The starting design is a 74-residue helical minibinder that sits against a helix and a neighbouring loop of an acetyltransferase from Actinomycetes.

Target sequence, possibly one domain of the protein: MSTDPTTVLTTGRLAVRRWRAGDRERAFDLYSRTEVTRWLGRSRTLEQLVEADALIERFRTRSADPRYGVWAVERRDTGVVAGSVLLVPIPDGGGEVEVGWHFHPDSWGHGFATEAARAAAAKGFADGLAEIYAVTHPDNHASQAVCRRLGMTALGRTDRWYGTELAAFRLAAPR

Starting design: IEHMLPKKEWEEMKKDFKRLVKIGLGEPNEDGLKQLWRALLKVYFGAEIVKKVSDEEVESYVKEDVAEAIREMQ

This is the structural model for those sequences.
């Protein structure tokens, strides 16, 4: 429930919370899969459990400012971590904030990415963001479909961020 | 290897390593600490950077950062 001090958001089906040291086995299972990591920029598939510990610590560091983070998405019905959702400043950007997600294959097909990303976007707008972005590999059609379901405006391809051409989307705060 | 890497991310990596050392000090293990340091280097900068660091460099960075972590706990 949302009274856990690590909880950031709740939805009908999900608890969005800070990653914990105890998540190491699930984090390893999630990020050791090529189908999860293939679209991540500098991503490397995890090969050792200690790398999940390192990854969790980096996620926690990126979640230190309460406006932003890389968070675990836990199913409320089972307690199983289904994936990550993120809301972070784009590195080397002009202050733009991006939303993103990485979900375990066993949790695909339930609309969890859309549900988690919608909640993360709403948090960002409630915290004062005027807009958020999503950027993804141009061939990552599944993530682009999530962007469209969120009501994001397609910006086309751009090389503004991450030093490479990506498909970009934008969502403005509701009035 | 430090001079080859972005300064901000390098400092964040060191901070993460020291936090993990402080959490795990009940089970000190030199090989485990070197594995942890390499894992952080991979997470921050990728596997190719890990290949460029010598074991002697890793040992040196680990010794320095562990000493700093212990000092910060006192």
């Amino acid at each position: 429930m949302s009274t856990d001090p690590t909880t950031v958001l709740t939805t009908g089906r999900l608890a969005v919370r800070r990653w914990r040291a105890g998540d190491r086995e699930r984090a390893f299972d999630l990020y050791s899969r090529t189908e999860v990591t293939r679209w991540l920029g500098r991503s490397r598939t995890l090969e050792q459990l200690v790398e999940a510990d390192a990854l969790i610590e980096r996620f926690r560091t990126r979640s230190a400012d309460p406006r932003y983070g890389v968070w675990a998405v836990e199913r409320r019905d089972t307690g199983v971590v289904a994936g990550s959702v993120l809301l972070v400043p784009i590195p080397d950007g002009g202050g733009e904030v991006e939303v993103g997600w990485h979900f375990h294959p066993d949790s695909w097909g339930h609309g969890f990415a859309t549900e988690a990303a919608r909640a993360a976007a709403a948090k960002g707008f409630a915290d004062g963001l005027a807009e958020i972005y999503a950027v993804t590999h141009p061939d990552n059609h599944a993530s682009q479909a999530v962007c469209r379901r969120l009501g994001m405006t397609a910006l086309g391809r751009t090389d503004r961020w991450y030093g490479t051409e990506l498909a970009a989307f934008r969502l403005a705060a509701p009035r | 290897i430090e001079h080859m890497l972005p300064k901000k991310e390098w400092e964040e990596m060191k901070k993460d390593f020291k936090r993990l050392v402080k959490i795990g000090l009940g089970e000190p293990n030199e090989d485990g600490l070197k594995q942890l340091w390499r894992a952080l280097l991979k997470v921050y900068f990728g596997a190719e950077i890990v290949k460029k660091v010598s074991d002697e460099e890793v040992e040196s960075y680990v010794k320095e950062d562990v000493a700093e972590a212990i000092r910060e706990m006192q």

The binder's first helix faces target E57 and T61. Its second lies across target V50, A54 and L55 and reaches the acidic E47 and E51, while its third meets the target loop at R44. All structures and binding outcomes here are computed, not measured. Each variant is compared with the parent sequence, the best design up to that point.

What does L20H+V43F do? Binder L20 rests against target E57, and V43 against target A54, L55 and R58. The pair is predicted to impair binding. The model cannot place this variant reliably. Phenylalanine may crowd the space that valine fills, but its effect cannot be separated from the histidine's.

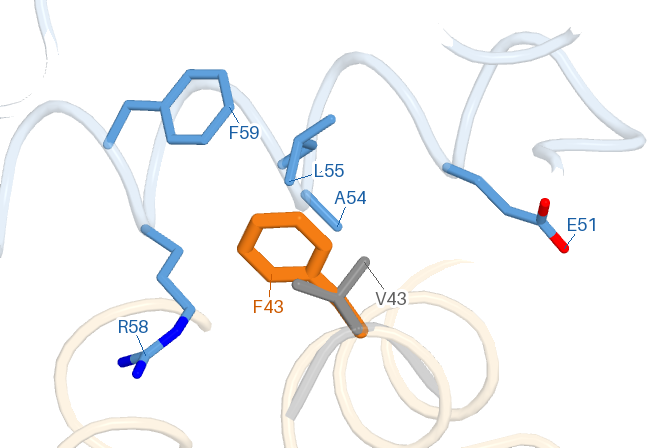
V43F is overlaid on the parent's pose, with the old side chain gray, the new one orange and target residues, including A54, L55 and R58, blue. In every panel, a dashed line is a polar contact in that particular model; the text follows the consensus of the predictions, so the two can differ.

How does Q35W+K42M fare? Binder Q35 only grazes target V50, whereas K42 forms salt bridges with target E47 and E51 and hydrogen-bonds to the backbone of target T45. Predicted binding is weaker, and no dependable pose emerges. Losing the positive charge is a plausible cause, though the bulky tryptophan may contribute.

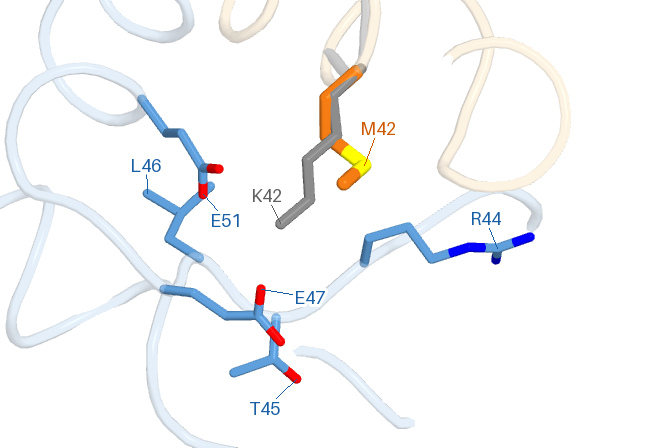
K42M is overlaid on the parent's pose near target T45, E47 and E51.

What about A47E, where the binder's alanine touches target R44? The variant is less likely to bind, by the model. A glutamate might be expected to pair with that arginine, but with the placement uncertain, the contacts offer no explanation.

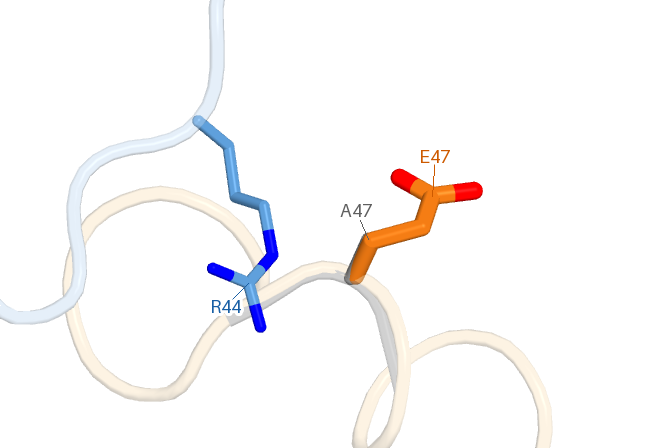
A47E appears beside target R44 in the parent's pose.

What happens with D16K? Binder D16 hydrogen-bonds to target T61 and lies against target E57, a like charge. The result is a predicted loss, with no trustworthy pose. The aspartate's hydrogen bond may matter more than the repulsion does.

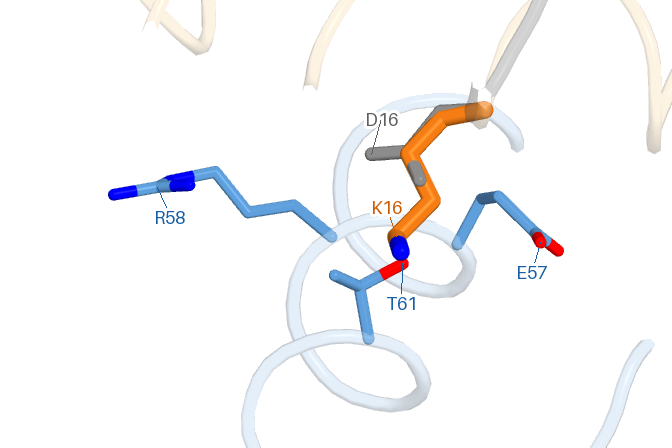
D16K is set in the parent's pose with target E57, R58 and T61.

How does R19K compare? Binder R19 makes a salt bridge with target E57 and a hydrogen bond to target T61. Predicted binding is far stronger, and the change enters the parent sequence. Lysine keeps the packing and salt bridge with target E57 but gives up the hydrogen bond, so the contacts do not explain the gain.

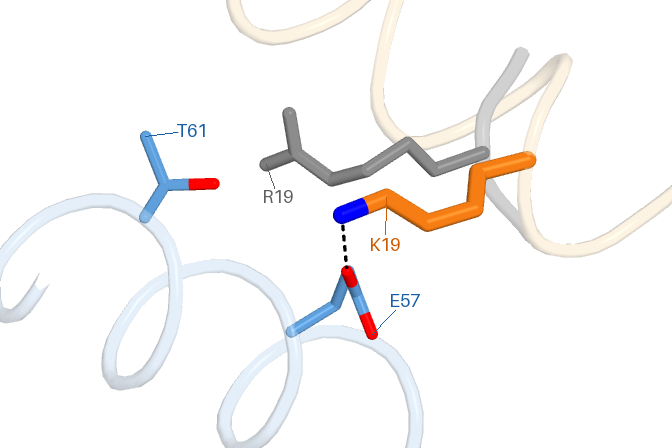
R19K is shown with target E57 and T61.

What comes of K19R+L25V? Binder K19 pairs with target E57, while L25, in a loop, has no lasting target contact. This variant is a poorer predicted binder. Arginine keeps the salt bridge and regains the bond to target T61 but stops packing against target E57, and valine reaches target D53. The lost packing may count, though neither change is isolated here.

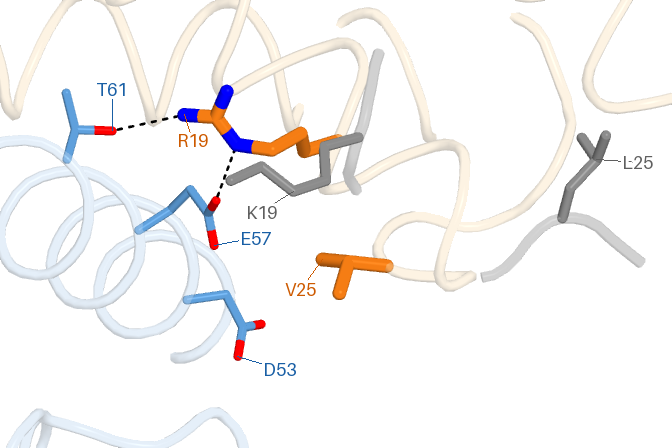
K19R+L25V is shown with target D53, E57 and T61.

What is the effect of L40T, at a binder leucine that rests on target A54? It is predicted to impair binding severely, and the model finds no convincing placement. Threonine is polar and branches at its beta carbon, next to the backbone, and either feature could be awkward in a helix facing a nonpolar patch.

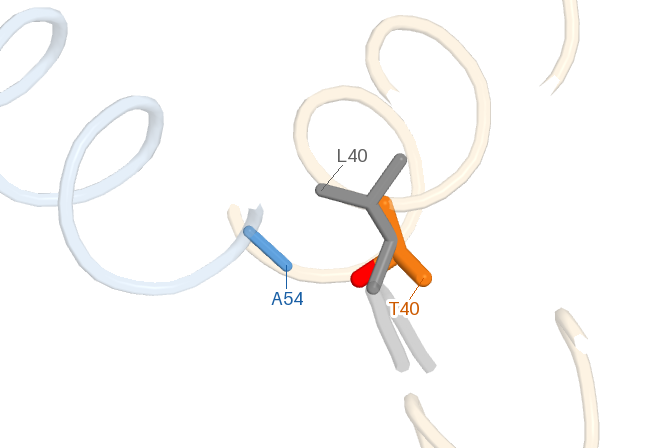
L40T is shown opposite target A54.

Where does D16E+Y44N lead? Binder D16 contacts target E57 and T61, and Y44 lies against target R58. The predicted loss is large. Glutamate keeps the hydrogen bond to target T61, asparagine trades packing for a hydrogen bond to target R58, and binder A47 loses its contact with target S43. Removing the aromatic ring seems the likelier cause, but both changes remain suspects.

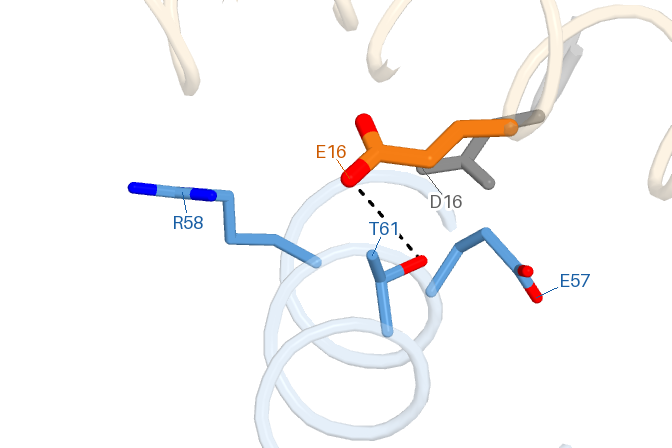
D16E is shown with target E57, R58 and T61.

And I23Q, at a first-helix position with no consistent target contact? It is predicted to improve binding and is carried forward alongside K19. Glutamine makes no regular contact either, so the interface gives no direct reason. A polar residue may simply suit this part of the binder's helix.

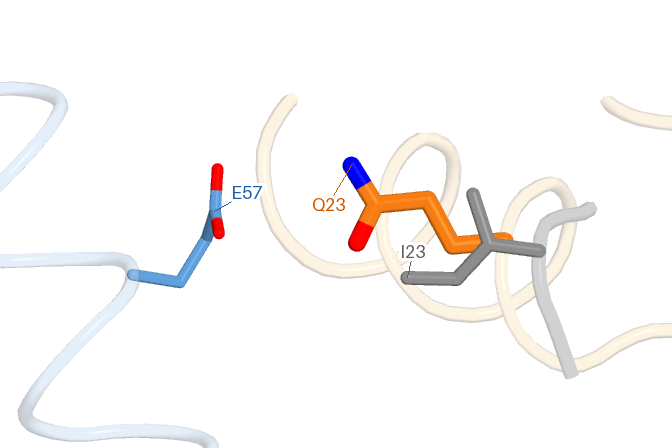
I23Q is shown with target E57.

What does K19R do alone in this parent sequence? Binder K19 lies along target E57 and forms a salt bridge with it. Predicted binding is about the same, so lysine stays. Arginine again exchanges the packing for a hydrogen bond to target T61. Lysine's earlier advantage therefore appears to depend on the surrounding sequence.

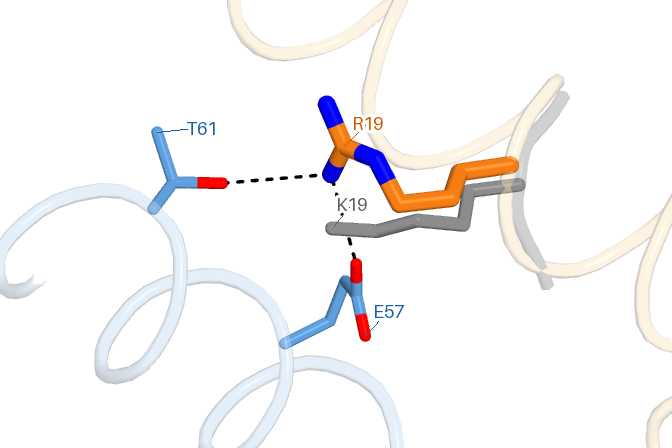
K19R is shown beside target E57 and T61.

How does the design respond to V43R+Y44E? Binder V43 nestles among target A54, L55 and R58, and Y44 also leans on that arginine. By the model, the variant is far less likely to bind, and it has no reliable pose. Two charged side chains probably make poor substitutes for this nonpolar and aromatic packing.

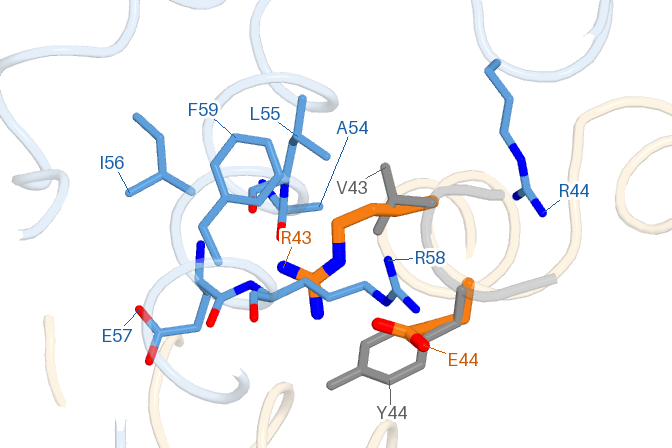
V43R+Y44E is overlaid on the parent's pose near target R44, A54, L55 and R58.

What follows from L40V, which shortens the binder side chain touching target A54? Predicted binding is much weaker, with the placement unresolved. Valine is nonpolar, so polarity alone cannot account for both this result and threonine's. Their shared beta branching, which helices tend to disfavor, is a likelier explanation.

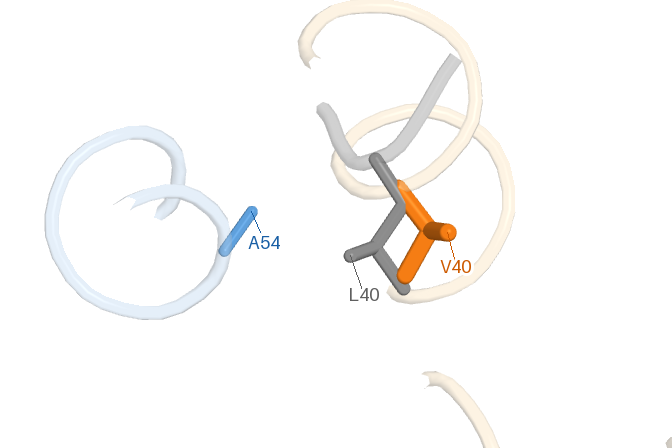
L40V faces target A54 in the parent's pose.

What does E11R+A47S bring? Binder E11 makes no sustained target contact, and A47 now touches target S43. Predicted binding is essentially unchanged, and neither change is kept. Arginine finds no steady partner, while serine stays against target S43 with a hydrogen bond between their backbones. A small residue seems to be tolerated there.

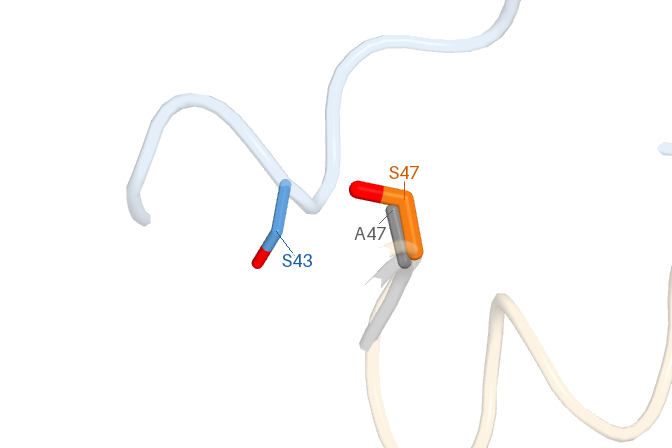
A47S is shown with target S43.

How does K42Y turn out, given binder K42's salt bridges to target E47 and E51? The variant is a far poorer predicted binder. Tyrosine preserves the hydrogen bonds to target R44 and T45 and the packing against target E51, which binder V43 now also touches. Both salt bridges vanish, however, and binder A47 leaves target S43. This single change suggests that the positive charge matters.

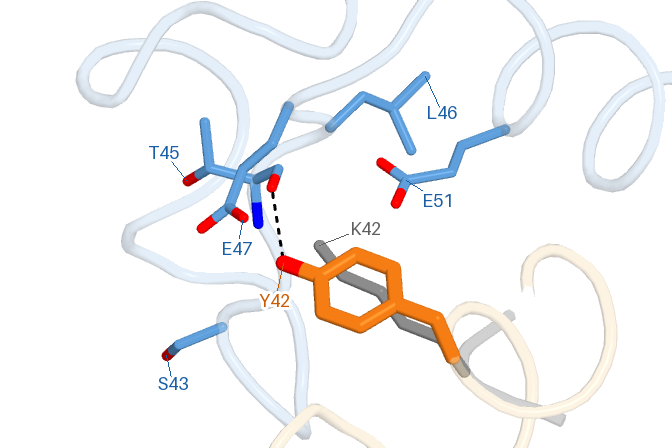
K42Y is shown with target S43, T45, E47 and E51.

What happens with L25V+L40A? Binder L25 has no stable target contact, and L40 sits on target A54. This is a predicted gain, and both changes join the parent sequence. Valine meets target D53, alanine only brushes target A54, and binder L20 now packs against both, although binder L36 loses target V50. Small, helix-friendly alanine may let its neighbours settle closer, but the credit belongs to the pair.

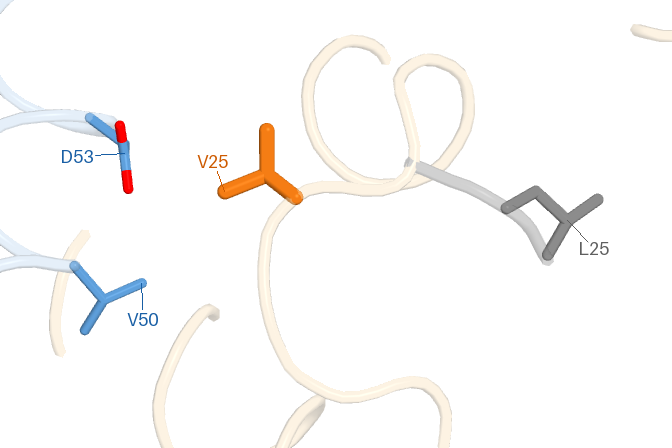
L25V is shown near target V50 and D53, with the old binder overlaid on the new pose.

What about G46Y, where a binder loop glycine skims target S43 and R44? It is predicted to impair binding greatly, and no clear pose results. The loop may need glycine's backbone freedom, or it may lack room for a ring.

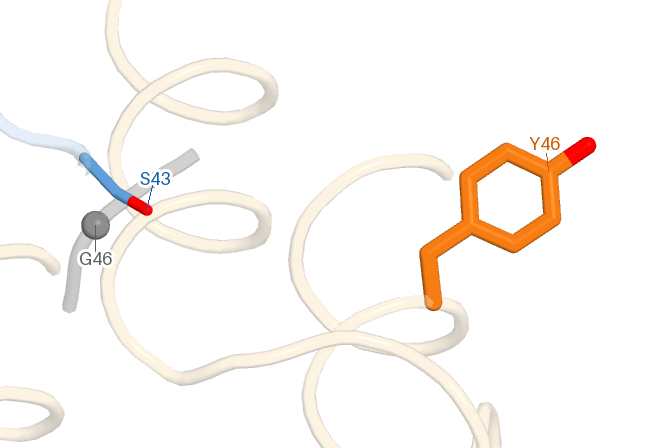
G46Y appears beside target S43 in the parent's pose.

How does L20H+K42H fare? Binder L20 now touches target D53, A54 and E57, and K42 bridges target E47 and E51. Predicted binding is far weaker. H20 retains only target E57, while H42 touches both of the lysine's acidic partners without salt bridges. Binder V25 also loses target D53, and binder Q35 its hydrogen bond to target Q48. Polar but mostly uncharged, histidine probably replaces neither residue well.

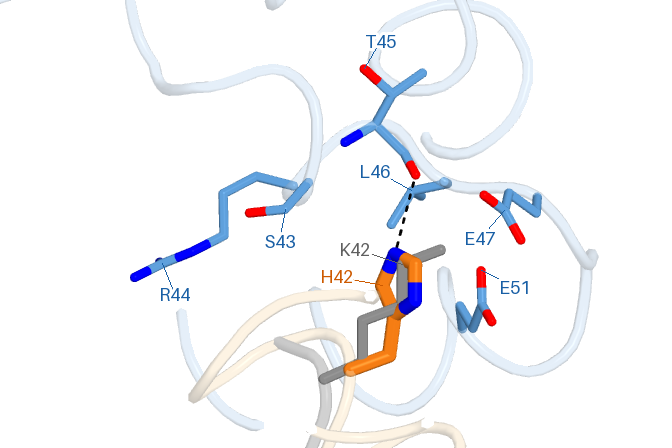
K42H is shown with target T45, E47 and E51.

The best design overall carries R19K+I23Q+L25V+L40A. It is a far better predicted binder than the start, with a confidently modelled interface.

Final sequence: IEHMLPKKEWEEMKKDFKKLVKQGVGEPNEDGLKQLWRAALKVYFGAEIVKKVSDEEVESYVKEDVAEAIREMQ

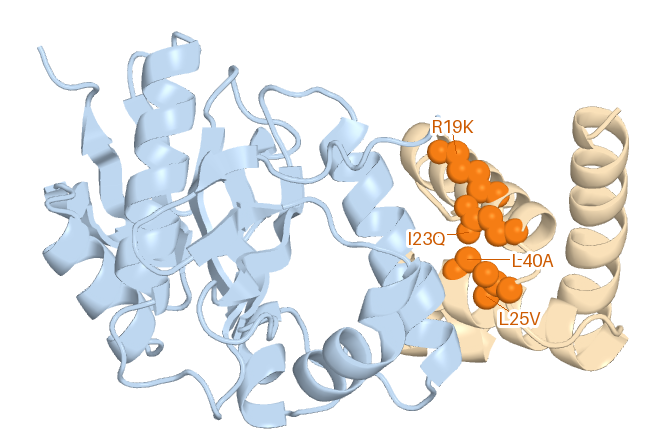
The final complex is shown with the target pale blue, the binder pale orange and the side chains that differ from the start as orange spheres.

Against this target, the predictions favor a nonpolar centre flanked by positive charges. Binder L20, A39 and V43 cover the target helix around V50, A54 and L55, with V25 on target D53 and aromatic Y44 on target R58. Lysine at binder position 42 pairs with target E47 and E51. Lysine at 19 pairs with target E57, although arginine does about as well once Q23 is present. Binder D16 and Q35 add hydrogen bonds to target T61 and Q48.

The predictions also favor glutamine at binder position 23, alanine at 40 together with valine at 25, and small residues by the target loop: glycine at binder position 46 and alanine or serine at 47. They argue against beta-branched residues at 40, loss of the charge at 42, lysine at 16, tyrosine at 46 and glutamate at 47. On the evidence of paired changes only, they also disfavor histidine at 20, a bulky or charged residue at 43 and removal of the ring at 44.